User: The target is a DUF4160 domain-containing protein from Burkholderiales: MASLRHQHLRLVVYPNDHPPPHTHVIGPGWEIRVELSHPPALLTIGGPAKASDVTTALLAVAAHLAPLRALWRQLHD

The starting antibody Fv is: VH: QVQLVQSGAEVKKPGASVKVSCKAFGYTFTDDFIHWVRQAPGQGLEWVGWINPFNGETNYAQKFQGRVTMTRDTSISTAYMELSRLRSDDTAVYYCAREDDKEVGFDIWGQGTMVTVSS VL: DIQMTQSPSSVSASVGDRVTIACRASESVSGWLNWYQQRPGKAPQLLIYAASRLQSGVPSRFSGSGSGTDFTLTINSLQPEDFATYYCQQSGSDSLTFGGGTKLEIK

Where do they meet?

Advisor: The heavy chain covers target M1, A2, S3 and L71 and places acidic side chains against two strand arginines, R5 and R10. The light chain meets the target around Q7–L9 and G27–G29. Numbering is sequential along each chain. The structures are computed, so every effect on binding is a prediction rather than a measurement.

User: Light D94 in CDR-L3 rests against target Q7. What does D94N do?

Advisor: It is predicted to weaken binding greatly, and no reliable pose emerges. The replacement removes a charge while keeping the size, but the Q7 contact does not explain such a loss.

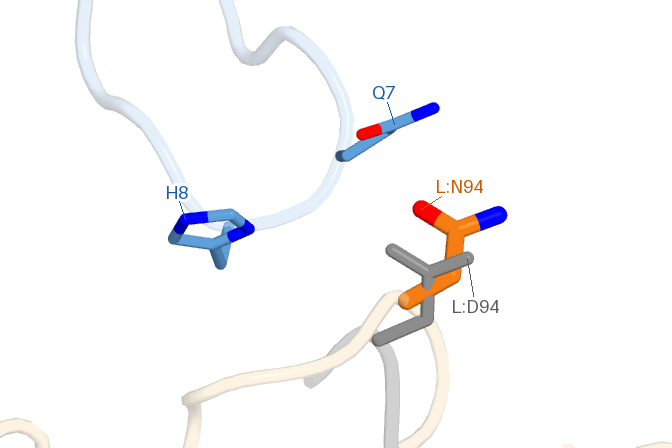
Light D94N near target Q7 and H8, with the old side chain gray, the new one orange and target residues blue. Only one of the repeated predictions is pictured each time, with dashes for its possible hydrogen bonds; the description keeps to bonds found in a majority of the models.

User: Heavy F33 in CDR-H1 lies against target R5, and heavy F54 in CDR-H2 against A2 and L71. What about F33M+F54Y?

Advisor: Predicted binding is much weaker, with no dependable placement. Losing the ring beside R5 or adding a hydroxyl near L71 could be responsible.

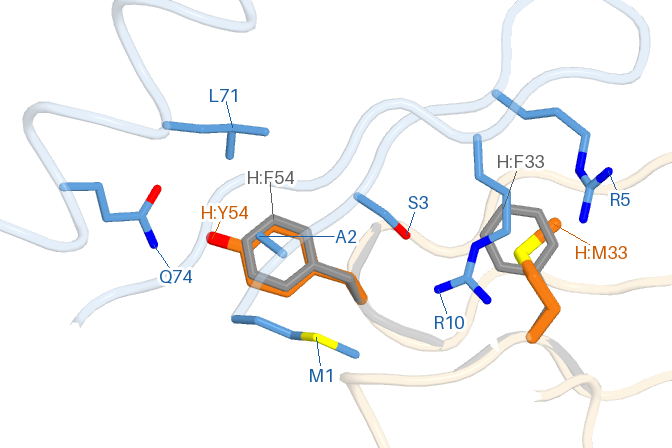
Heavy F33M+F54Y laid onto the earlier pose, near target A2, R5, R10 and L71.

User: Heavy D32 in CDR-H1 forms a salt bridge with target R10. How does D32N fare?

Advisor: It is predicted to strengthen binding, so this candidate becomes the parent, the design that subsequent replacements build on. N32 only grazes target M1, but R10 gains a salt bridge with heavy E99, packing with heavy F33 and a hydrogen bond to the heavy D100 backbone. This rearrangement may outweigh losing both the old bridge and heavy D101's hydrogen bond to target Y14.

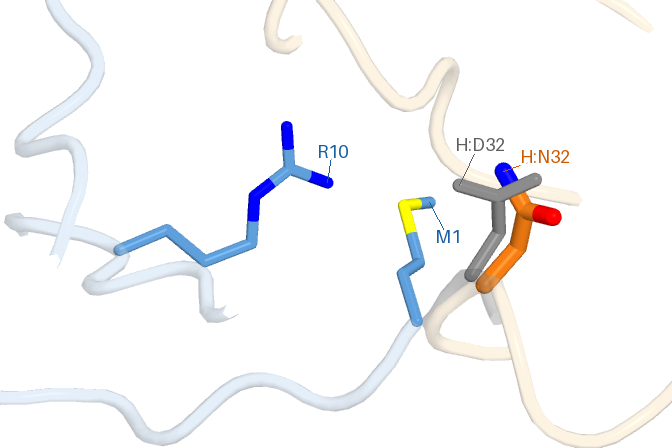
Heavy D32N with target M1 and R10.

User: What about heavy F54Y + light A50V? F54 touches target A2 and L71, while A50 in CDR-L2 touches P28.

Advisor: The pair is predicted to weaken binding sharply and leaves the pose uncertain. Branched valine might crowd P28, though this candidate cannot separate the two effects.

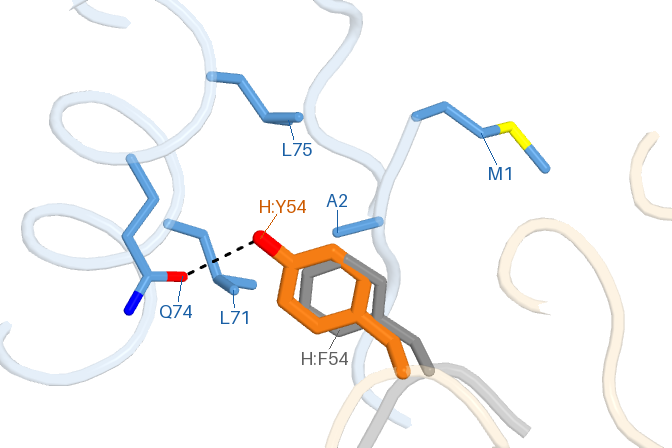
Heavy F54Y near target A2, L71 and Q74.

User: Heavy D31 in CDR-H1 contacts target M1 and hydrogen-bonds to its backbone, and heavy W50 in CDR-H2 lies against R5. What happens with D31L+W50E?

Advisor: Binding is predicted to be far weaker, with no trustworthy pose. Leucine's side chain cannot hydrogen-bond, and glutamate, although opposite in charge to arginine, lacks tryptophan's broad face. Either could matter.

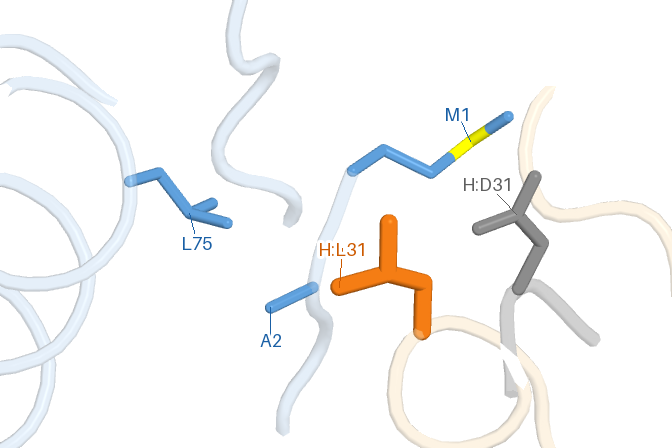
Heavy D31L with target M1, A2 and L75.

User: Light S30 in CDR-L1 has no consistent contact, and light S91 in CDR-L3 just brushes target H8. And S30D+S91T?

Advisor: This candidate is predicted to strengthen binding and becomes the parent. D30 forms a salt bridge with target K50, despite the like charge of target D53 nearby, while T91 still only brushes H8. The bridge is a plausible reason, although neither replacement is tested alone.

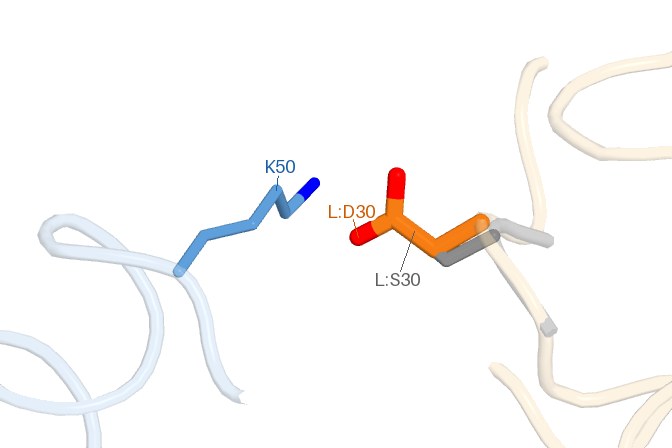
Light S30D with target K50.

User: What does heavy F54Y do alone, at its contact with target A2 and L71?

Advisor: Predicted binding is about unchanged, so the parent keeps F54. Tyrosine preserves both contacts and adds a hydrogen bond to target Q74, perhaps only repaying the cost of taking its hydroxyl out of water. This casts suspicion on heavy F33M and light A50V in the earlier pairs, though their parents differ.

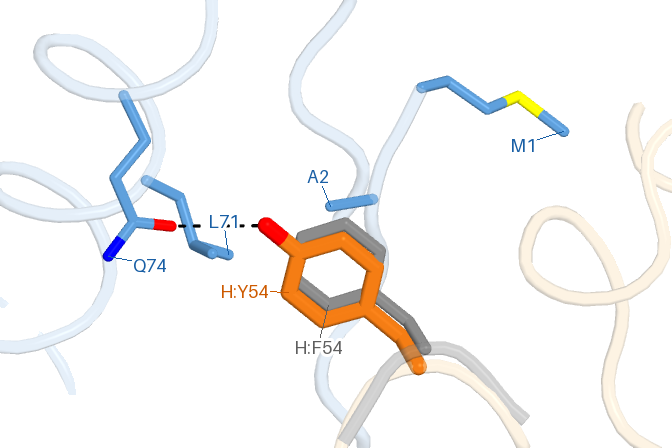
Heavy F54Y beside target A2, L71 and Q74.

User: And light D94N, against target Q7, on this parent?

Advisor: Here it is predicted to leave binding much the same, and D94 stays. Asparagine keeps the Q7 contact, which suggests that the charge is dispensable here and that the earlier loss depends on the surrounding sequence.

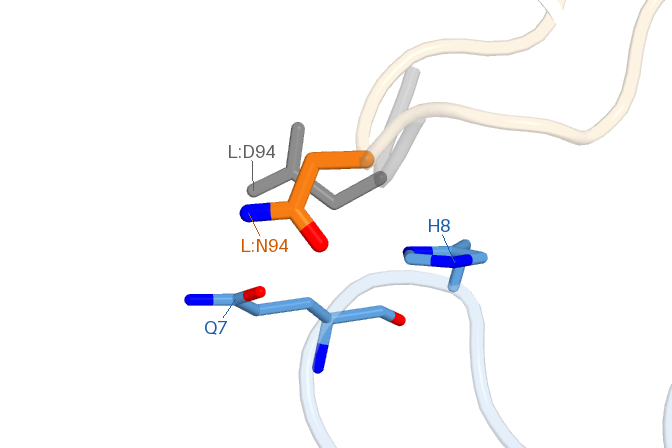
Light D94N beside target Q7 and H8.

User: Heavy E99 in CDR-H3 bridges target R5 and R10. Light R53 in CDR-L2 touches target G29 and hydrogen-bonds to its backbone. What about heavy E99D + light R53Y?

Advisor: Together they are predicted to weaken binding greatly. D99 bridges only R10, and Y53 touches G29 without the hydrogen bond. Heavy D101's backbone bond to R10 and light D30's bridge to K50 also disappear. Aspartate may be too short to reach both arginines, but either replacement could contribute.

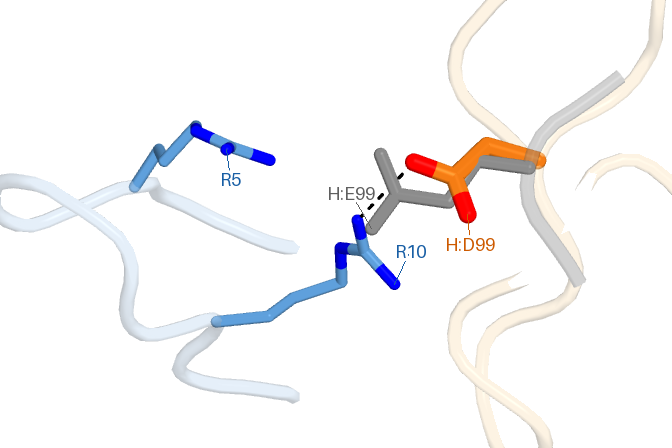
Heavy E99D with target R5 and R10.

User: Light W32 in CDR-L1 spans target H8, L9, G27 and P28, while light G92 in CDR-L3 skims H8. How does W32S+G92Y do?

Advisor: Predicted binding falls steeply, and the complex has no convincing arrangement. Serine probably cannot fill tryptophan's space, and tyrosine may not fit where glycine sits.

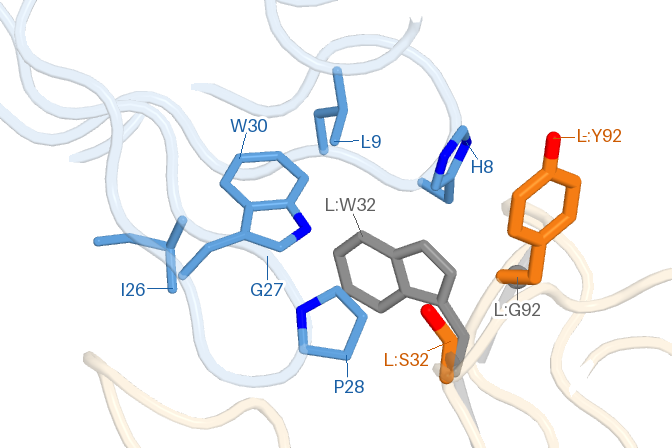
Light W32S+G92Y laid onto the parent's pose, near target H8, L9, G27 and P28.

User: Heavy D100 in CDR-H3 hydrogen-bonds to target R10 through its backbone, and light T91 grazes H8. What about heavy D100G + light T91L?

Advisor: They are predicted to strengthen binding, and both enter the parent. Their own contacts stay the same, but heavy D101 gains a salt bridge with R10, plus packing and a hydrogen bond with target Y14. Glycine's flexibility may let the loop position D101 better, though leucine could also contribute.

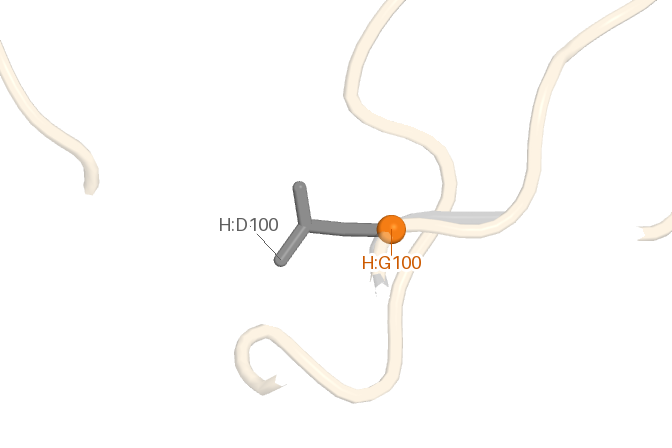
Heavy D100G, with no target residue close enough to be drawn.

User: Heavy V104 in CDR-H3 sits against target P28. What does V104W do?

Advisor: It is predicted to weaken binding severely. Tryptophan reaches target H8, L9, R10 and I26, but heavy D101 loses its R10 bridge and Y14 contacts. The bulky ring probably disturbs the loop, so touching more residues need not help.

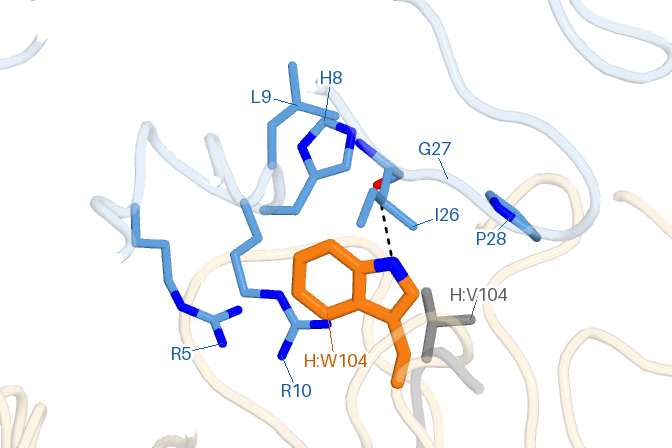
Heavy V104W among target H8, L9, R10, I26 and P28.

User: With heavy F54 on target A2 and L71, and light D94 on Q7, how does heavy F54I + light D94Y compare?

Advisor: Weaker binding is predicted. I54 keeps A2 but loses L71, Y94 still meets Q7, and heavy K102 trades its hydrogen bond to target Y14 for packing. Isoleucine's shorter reach is one possible cause.

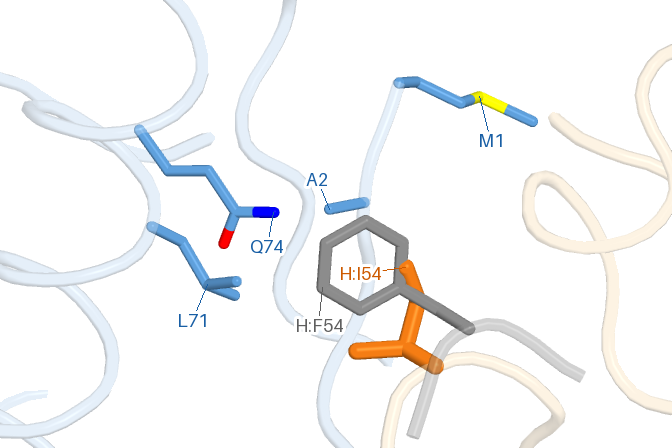
Heavy F54I near target A2 and L71.

User: Light G31 in CDR-L1 makes only glancing contact with target P28. And G31V?

Advisor: This replacement is predicted to weaken binding greatly. Valine finds no lasting contact and the pose shifts, costing heavy F33 its packing on R10 and heavy D101 its R10 bridge and Y14 hydrogen bond. The loop may need glycine's small size or backbone freedom.

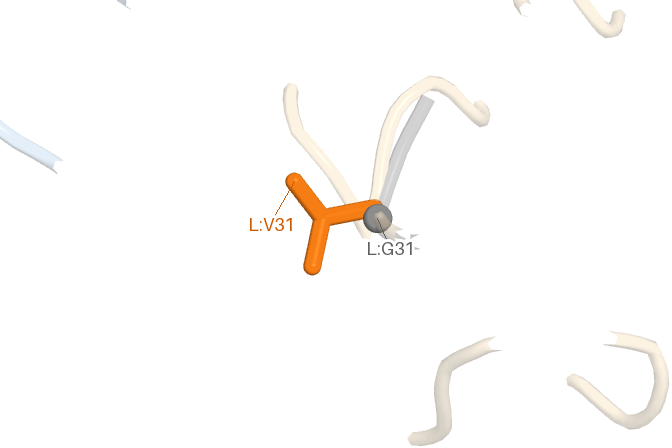
Light G31V with the old binder laid onto the new pose and no target residue near enough to draw.

User: What about light W32H, where tryptophan covers target H8, L9, G27 and P28?

Advisor: Much weaker binding is predicted. Histidine keeps only H8 and P28, and heavy D101 loses its R10 bridge and Y14 contacts. A large ring seems necessary to span this patch, consistent with the serine candidate.

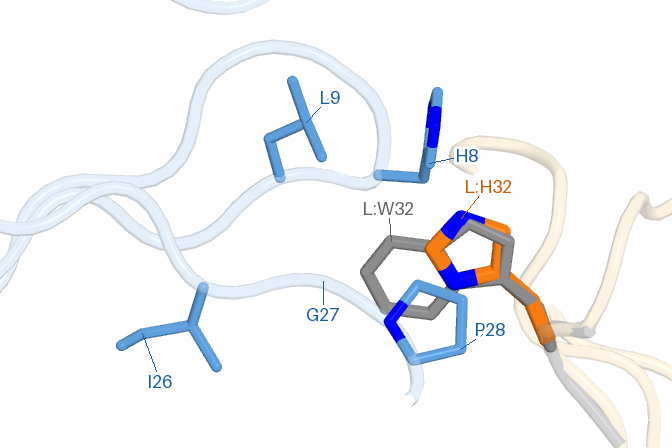
Light W32H with target H8, L9, G27 and P28.

User: Heavy W50 lies against target R5. Heavy K102 in CDR-H3 hydrogen-bonds to target Y14 and forms a salt bridge with E31. What does W50Y+K102N do?

Advisor: It is predicted to weaken binding. Y50 scarcely reaches R5, N102 only skims target R10, Y14 and I26, and heavy D101 again loses its R10 bridge and Y14 contacts. Both the smaller ring and the missing positive charge may count.

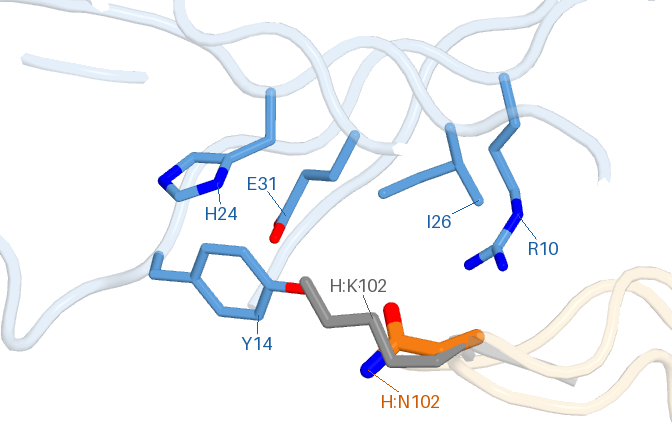
Heavy K102N near target R10, Y14, I26 and E31.

User: Which candidate ranks highest overall?

Advisor: The one carrying heavy D32N+D100G and light S30D+S91L, which is predicted to bind far more strongly than the start: VH: QVQLVQSGAEVKKPGASVKVSCKAFGYTFTDNFIHWVRQAPGQGLEWVGWINPFNGETNYAQKFQGRVTMTRDTSISTAYMELSRLRSDDTAVYYCAREGDKEVGFDIWGQGTMVTVSS VL: DIQMTQSPSSVSASVGDRVTIACRASESVDGWLNWYQQRPGKAPQLLIYAASRLQSGVPSRFSGSGSGTDFTLTINSLQPEDFATYYCQQLGSDSLTFGGGTKLEIK

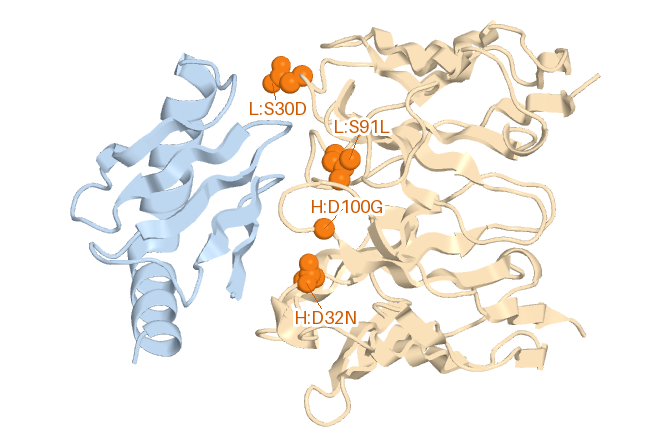
The whole final complex, with the target pale blue, the binder pale orange and side chains that differ from the start as orange spheres.

User: What does this target want from a binder?

Advisor: The predictions favor acidic and aromatic side chains around target R5 and R10: heavy E99 bridging both, heavy D101 engaging R10 and Y14, and heavy F33 and W50 supplying flat surfaces. Placement seems to matter more than total charge, since neutral asparagine is preferred to aspartate at heavy 32.

Around that core, they favor light W32 across the H8 and P28 patch, an aromatic ring at heavy 54 reaching L71, and complementary charges from heavy K102 to target E31 and light D30 to target K50. Heavy D31, heavy N52 and light R53 supply hydrogen bonds to the target backbone. Several of these preferences rest only on modeled contacts or paired replacements, as does glycine at heavy 100.

They disfavor added bulk at light G31 or heavy V104, a smaller side chain at light W32, and changes that pull heavy D101 away from R10 and Y14.